# Editing a minibinder against a Brevibacillus cupin

The target was a ChrR-like cupin domain-containing protein from Brevibacillus.

Target sequence: MPGTYFKLLFCDLVSGNFTLLLKVDPNIKAAIHWHLHNTEAYIIEGGFYYEDGDDKGYAGYYTCESAGAIHEPFTAPEGVTMLAISHGPIGGYTDDGQLALMADARLHYLMARENGAVEFTTLVDYTHGSL

Starting binder: SFEEQVQEVEGAKNHEEFLEKLTEFMEDNGFSEEQIEEVISKLIKEHDEGFVLAFPQLFFRFIINKYLKKQ

Modelled complex:
């Protein structure tokens, strides 16, 4: 069952940085996405790999998706759970290659809040009520 | 219509609304009770553990493709 799930641990509306506990279901090709800034990850459980290579991250590994990268990782048979630290927005692409969504820190906070999932979020907010 | 049903699910505002509309969609489109339970129980389990489904529309699109267009 192909799902991507997150817990929003830290969200800084001033810098645009956010930290997720990210869980992705087994044996899926993740949606094509674009990192506007570096996204660092520490793999807690499972792993992922890219189409043309060996495994690129297992439990205990650090990885970083560079700014400007566009890629389609595959999850291992056990899926993947990772601590992801994003230094900026992530763009989501449709199957036909159009940019469909720009997911920034604010959007992640609004999604988590709408789902009642912000009790464990550290929020930095100097926006003077712009939320 | 089928498109209206799709738009209803994709318009869900939160976890509870998504579950309700996805369940109705699956019932109206010939999913078995076992298929519905498998999908819905997974979403409930993840939410109970404090996880948010990141892209409900992509998840829904995978459900459509896996179960309705696999011929």
């Amino acid at each position: 069952m192909p799902g991507t799930y997150f817990k929003l641990l830290f969200c800084d509306l001033v810098s645009g940085n956010f930290t997720l506990l990210l869980k992705v279901d087994p044996n899926i090709k993740a949606a094509i996405h674009w990192h506007l800034h570096n996204t660092e990850a520490y793999i807690i459980e499972g792993g992922f790999y890219y189409e043309d290579g060996d495994d690129k991250g297992y439990a205990g590994y650090y990885t970083c998706e560079s700014a400007g990268a566009i890629h389609e990782p595959f999850t291992a048979p056990e899926g993947v759970t990772m601590l992801a630290i994003s230094h900026g927005p992530i763009g989501g692409y449709t199957d036909d290659g159009q940019l469909a969504l720009m997911a920034d820190a604010r959007l992640h906070y609004l999604m988590a809040r709408e789902n009642g999932a912000v009790e464990f979020t550290t929020l930095v907010d100097y926006t003077h009520g712009s939320l | 219509s089928f498109e209206e049903q799709v738009q209803e699910v994709e318009g869900a505002k939160n976890h509870e609304e998504f579950l309700e509309k996805l369940t109705e969609f699956m019932e109206d489109n010939g999913f078995s009770e076992e298929q519905i339970e498998e999908v819905i129980s997974k979403l409930i389990k993840e939410h109970d553990e404090g996880f948010v489904l990141a892209f409900p529309q992509l998840f829904f699109r995978f459900i459509i493709n896996k179960y309705l267009k696999k011929q």

All structures and effects of sequence changes were inferred from computer predictions, not measured.

## The binder's central loop and its flanks

Introducing tyrosine in place of Phe51, glycine in place of Val52 and serine in place of Ala54 into the binder sharply lowered its predicted affinity. In the parent sequence, the best design so far, Val52 and Ala54 formed backbone hydrogen bonds with target Phe6 and Thr4. The variant could not be placed reliably and was dropped. Glycine may have loosened this pairing by making the loop more flexible.

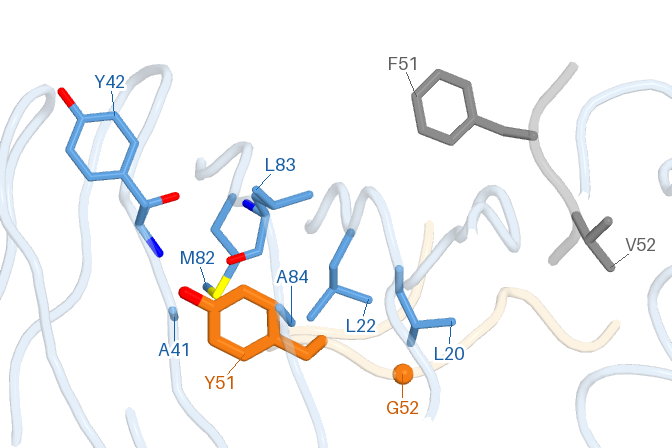
Tyrosine and glycine in place of binder Phe51 and Val52, overlaid on the parent pose, with old side chains gray, new ones orange and target residues, including Leu22 and Tyr42, blue. Each close-up shows one of several predicted models, with close polar atoms joined by dashes; some don't hold up in repeat predictions, and the text doesn't count them.

According to the prediction, the variant with methionine in place of Phe51, lysine in place of Leu53 and tyrosine in place of Phe59 bound far worse than the parent sequence. Binder Phe51 had rested against target Tyr5, Phe6, Lys7, Leu21 and Lys23, and Leu53 against Tyr5. No dependable pose emerged, perhaps because this patch lost a ring and gained a charge.

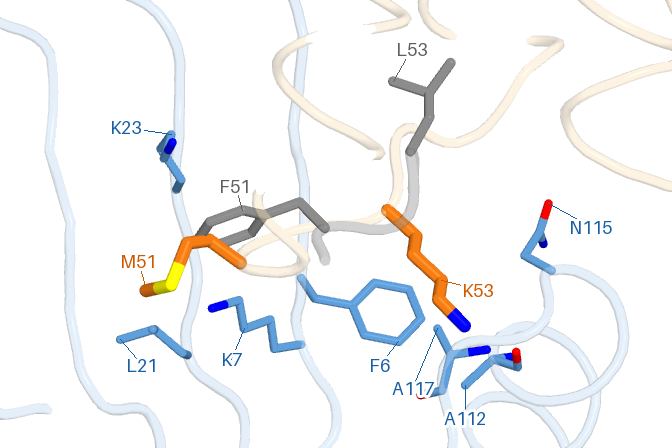
Methionine and lysine in place of binder Phe51 and Leu53, overlaid on the parent pose by target Phe6, Lys7 and Leu21.

All told, the variant with isoleucine in place of Leu43, methionine in place of Glu49 and isoleucine in place of Phe59 was predicted to bind more weakly. Binder Glu49 had formed a salt bridge with target Lys23, which methionine cannot do, and Phe59 had covered the target's first three residues. Either change could have mattered, but the new contacts were uncertain.

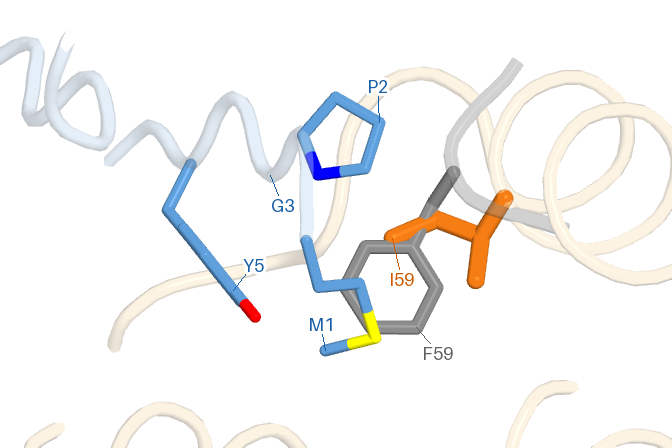
Isoleucine in place of binder Phe59, with target Met1, Pro2, Gly3 and Tyr5.

The next trial examined phenylalanine in place of Leu53 and alanine in place of Phe62. Modelled binding was diminished. Binder position 53 still met target Tyr5, but the short Ala62 gave up target Pro2 and only grazed Met1. Farther away, binder Asn14 left target Glu114, and binder His15 and His47 lost hydrogen bonds to target Asn115, suggesting a broader shift.

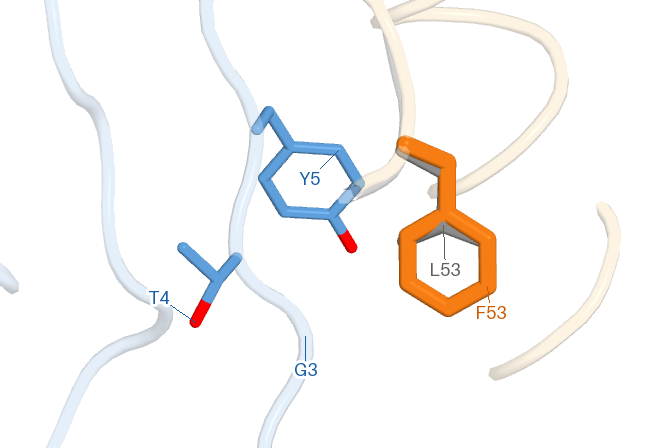
Phenylalanine in place of binder Leu53, with target Gly3, Thr4 and Tyr5.

Versus the parent sequence, the variant with threonine in place of Leu43, serine in place of Glu46 and threonine in place of Phe51 was expected to be a much weaker binder. Binder Glu46 and Phe51 had both contacted target Tyr5 and Lys23, with Glu46 pairing with the lysine's charge. Small polar side chains probably could not fill that space, though no trustworthy complex was available to show it.

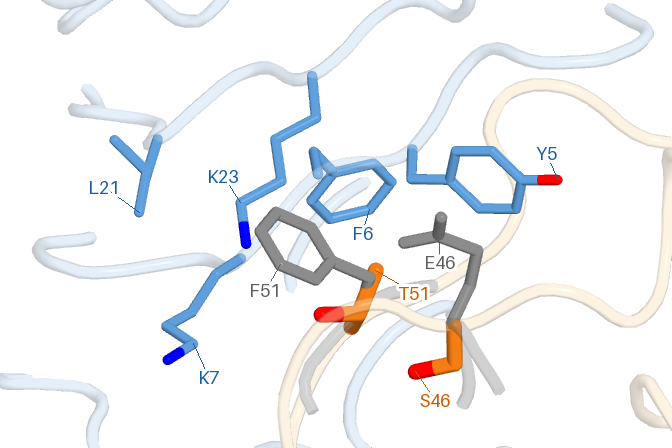
Threonine and serine in place of binder Phe51 and Glu46, with target Tyr5, Leu21 and Lys23.

Introducing tryptophan in place of Glu46, lysine in place of Phe51 and tyrosine in place of Phe62 greatly lowered computed affinity. The binder's position was unresolved. Charge offers one explanation, since the edits removed an acidic partner of target Lys23 and added a positive side chain where the ring had met target Lys7 and Lys23.

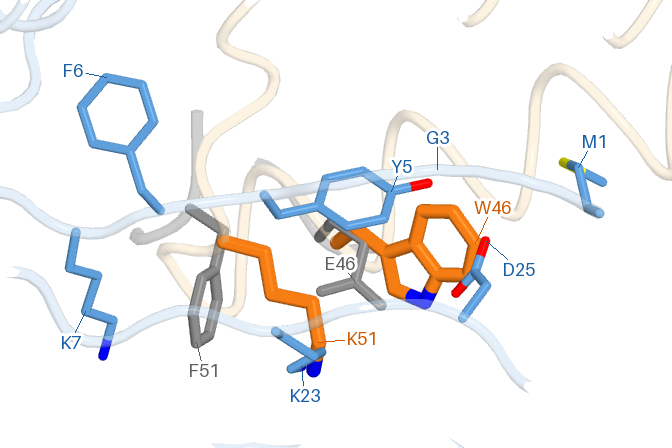
Lysine and tryptophan in place of binder Phe51 and Glu46, overlaid on the parent pose by target Tyr5, Lys7 and Lys23.

## Around the target's N-terminus

According to the prediction, the variant with glycine in place of Lys13 and threonine in place of Val39 bound far worse, so the starting design remained the parent sequence. Binder Lys13 had only brushed target Glu114, while Val39 lay against target Met1. These modest contacts do not readily explain so large a drop, and the variant had no clear placement.

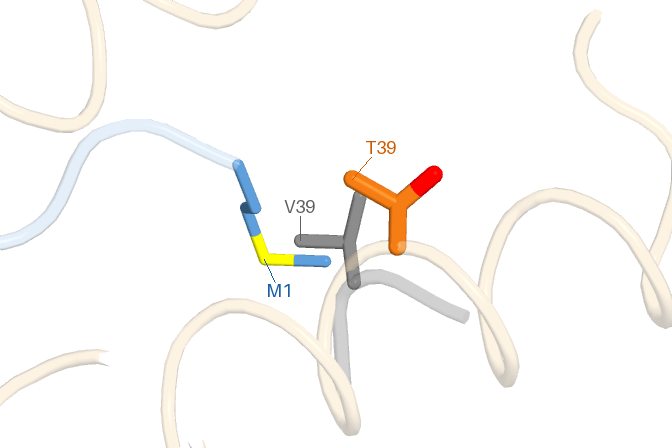
Threonine in place of binder Val39, overlaid on the parent pose by target Met1.

All told, the variant with histidine in place of Lys42 and lysine in place of Gln57 was predicted to bind more strongly, and it became the parent sequence. On the binder's third helix, Lys42 had formed a salt bridge with target Asp25. His42 stayed against target Met1 and hydrogen-bonded to both Tyr5 and Asp25, a role suited to a ring with two nitrogens. Binder His47 lost its bond to target Asn115. Binder Lys57 made no lasting contact, so histidine seems the likelier contributor, though it was not tested alone.

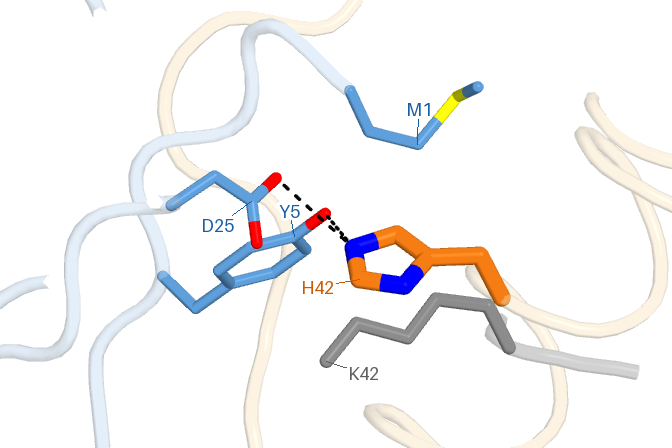
Histidine in place of binder Lys42, with target Met1, Tyr5 and Asp25.

## The target's first strand and the binder's fourth helix

The following trial examined tyrosine in place of Phe51 and arginine in place of Phe62. Predicted binding was enhanced, and both edits were carried forward. Binder Tyr51 kept the old ring's neighbours. Like the phenylalanine, Arg62 touched target Pro2, but it turned a simple contact with target Asp95 into a salt bridge and hydrogen-bonded to the backbone of target Lys29. Binder Asn14 also gained a hydrogen bond to target Glu114, and binder Leu58 reached target Ala31.

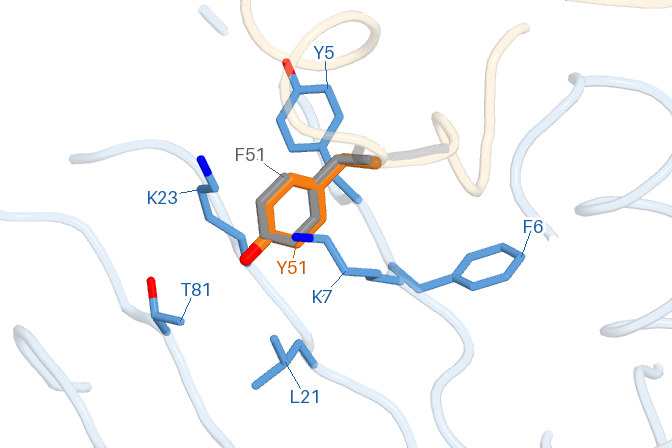
Tyrosine in place of binder Phe51, with target Tyr5, Lys7, Leu21 and Lys23.

Versus the parent sequence, the variant with isoleucine in place of Leu43, phenylalanine in place of Tyr51 and leucine in place of Val52 was modelled as the weaker binder and set aside. Binder Ile43 sat more snugly on target Tyr5, and Leu52 extended to target Ala117, so extra contact was no guarantee of improvement. The cost may have come from removing the tyrosine hydroxyl, or from binder His42 losing its hydrogen bond to target Tyr5.

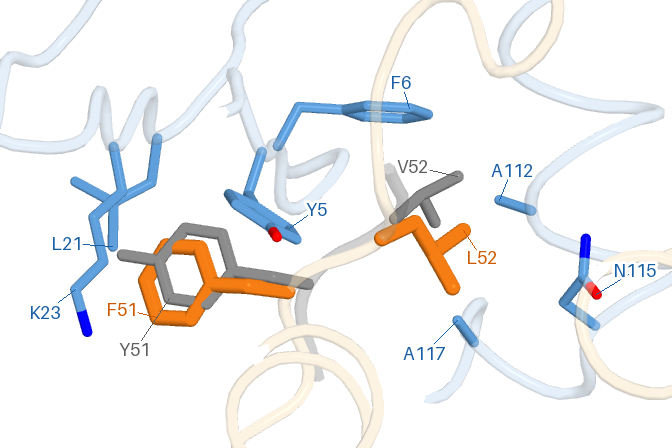
Leucine and phenylalanine in place of binder Val52 and Tyr51, with target Tyr5, Phe6 and Ala117.

Introducing valine in place of Ala54 and glutamine in place of Phe59 steeply lowered predicted affinity, and neither was kept. Binder Val54 retained the backbone bond to target Thr4 and added contact with Tyr5. Binder Gln59 still met target Pro2 and Gly3 but no longer Met1, which binder Glu38 also left. A flexible, polar amide may cover that greasy chain end less well than a ring.

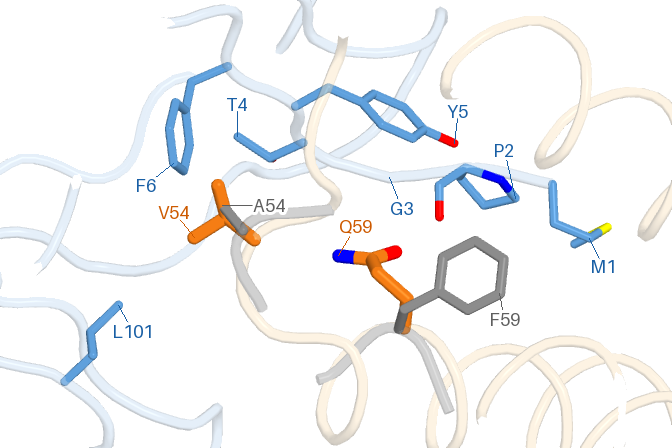
Valine and glutamine in place of binder Ala54 and Phe59, with target Met1 through Phe6.

According to the prediction, the variant with isoleucine in place of Ala54, tyrosine in place of Phe59 and isoleucine in place of Arg62 bound better, making it the parent sequence. Binder Ile54 preserved the backbone pairing and reached target Tyr5, while Tyr59 kept a ring over target Met1, Pro2 and Gly3. Binder Ile62 held on to target Pro2 but gave up arginine's polar bonds. Better nonpolar packing, with new contacts from binder Asn14 and His15 to target Asn115, may have outweighed that loss.

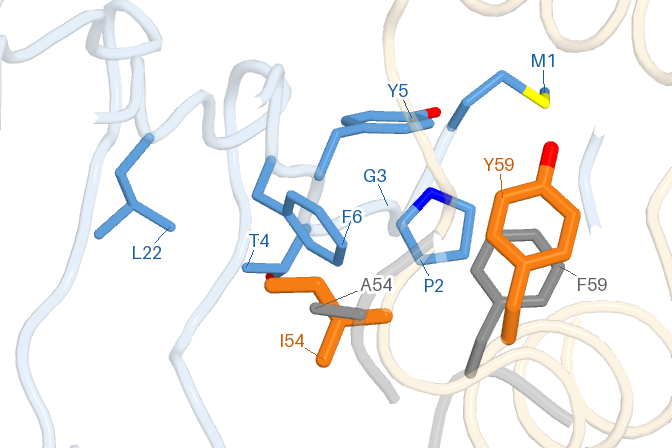
Isoleucine and tyrosine in place of binder Ala54 and Phe59, with target Met1 through Phe6.

## The binder's third helix and adjoining loop

All told, the variant with tyrosine in place of Glu38, tryptophan in place of Gly50 and methionine in place of Tyr51 was computed to bind much more weakly. Binder Gly50 had skimmed target Phe6, Lys7, Ala117 and Phe120, where tryptophan may not fit, and position 51 again lost its ring. Without a credible pose, neither explanation could be checked.

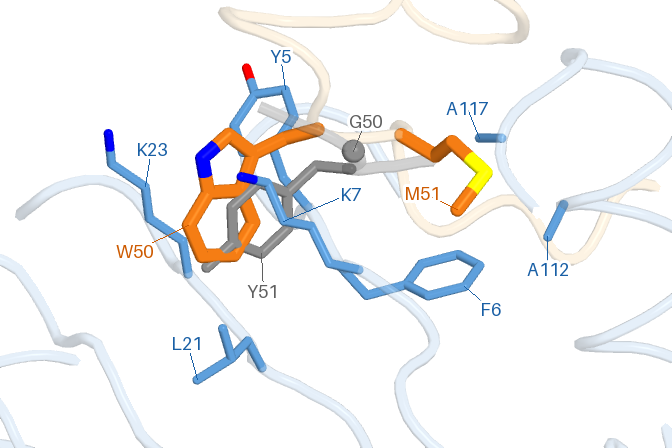
Methionine and tryptophan in place of binder Tyr51 and Gly50, with target Phe6, Lys7 and Ala117.

Another trial examined lysine in place of Glu46 and threonine in place of Ile62. Predicted binding was greatly diminished. Binder Lys46 still lay against target Tyr5 and Lys23, and Thr62 against target Pro2. However, target Lys23 lost its salt bridges to both position 46 and binder Glu49. That plausibly cost more than was saved by ending the repulsion between binder Glu46 and target Asp25.

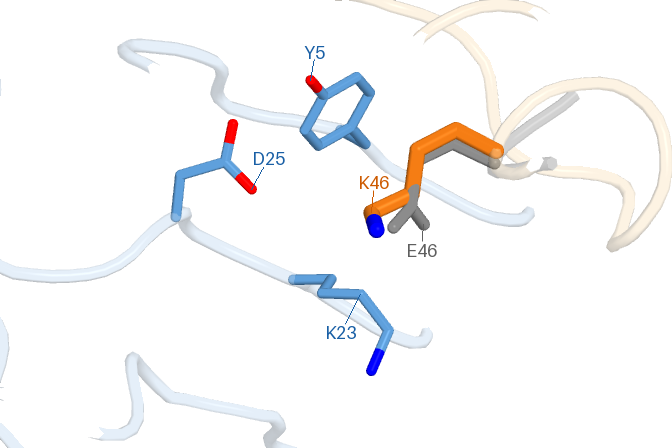
Lysine in place of binder Glu46, with target Tyr5, Lys23 and Asp25.

Versus the parent sequence, the variant with phenylalanine in place of Leu43 and glutamate in place of His47 was expected to be a far weaker binder. In the parent, binder His47 had regained its hydrogen bond to the backbone of target Asn115, and Leu43 lightly touched target Tyr5. Glutamate may have broken the bond, or phenylalanine crowded the helix, but the arrangement was too uncertain to tell.

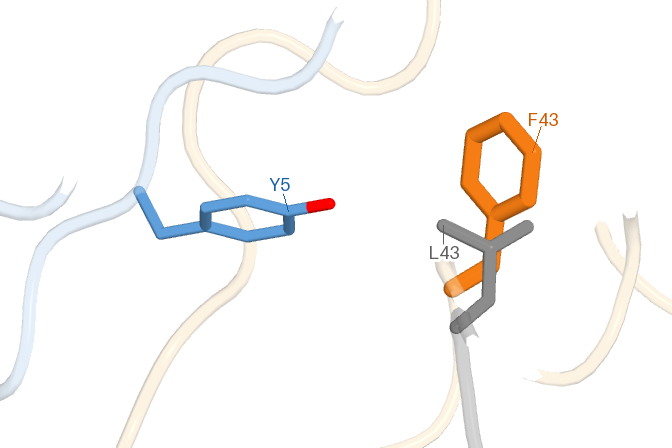
Phenylalanine in place of binder Leu43, overlaid on the parent pose by target Tyr5.

Introducing valine in place of Glu38 and methionine in place of Leu53 sharply lowered modelled affinity, again leaving the parent sequence unchanged. Binder Met53 still touched target Tyr5, but Val38 and His42 were both out of contact with target Met1, and binder Ile63 left target Pro2. This suggests a looser hold on the target's N-terminus.

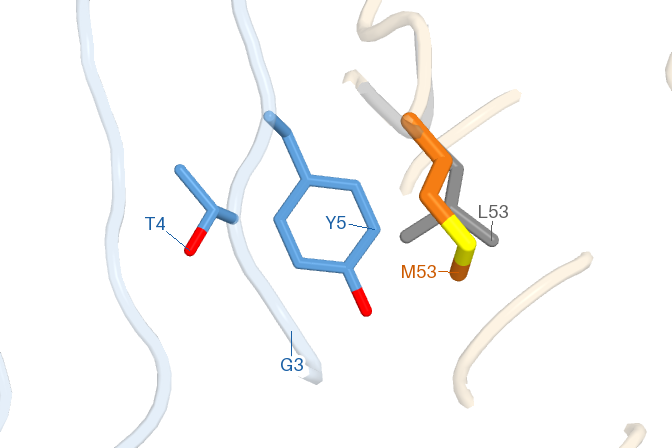
Methionine in place of binder Leu53, with target Gly3, Thr4 and Tyr5.

## The whole interface

The best design overall: SFEEQVQEVEGAKNHEEFLEKLTEFMEDNGFSEEQIEEVISHLIKEHDEGYVLIFPKLYFRIIINKYLKKQ

It carried His42, Tyr51, Ile54, Lys57, Tyr59 and Ile62, and was predicted to bind far better than the starting design, with a confidently modelled interface.

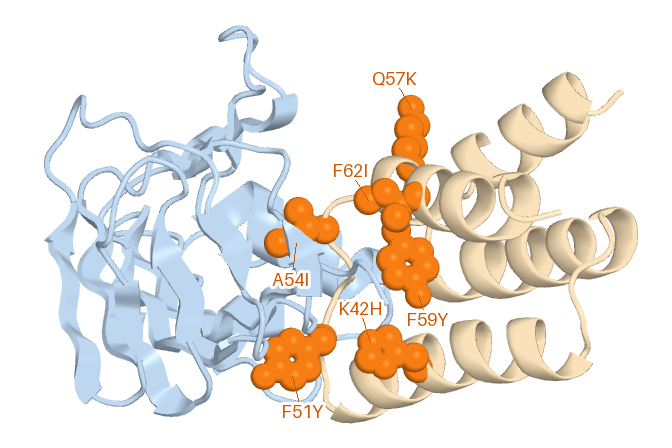
The final complex, with the target pale blue, the binder pale orange and side chains that differ from the start as orange spheres.

Because edits always came in groups, preferences at single positions are inferences. The predictions favored a binder loop whose backbone paired with target Phe6 and Thr4 through nonpolar Val52 and Ile54, with Leu53 on target Tyr5 and Phe55 against target Ile32, Trp34 and Leu101. They favored aromatic rings at binder position 51, beside target Tyr5 and Leu21, and at 59, over the target's N-terminus. At binder position 62, arginine and isoleucine both reached target Pro2 in improved designs.

Around that core, the predictions favored binder His42 bridging target Tyr5 and Asp25, acidic side chains at binder positions 46 and 49 facing target Lys23, and hydrogen bonds to target Glu114 and Asn115. They disfavored designs that removed either ring, replaced binder Glu46, put bulk at position 50 or glycine at 52, or loosened the packing around target Met1.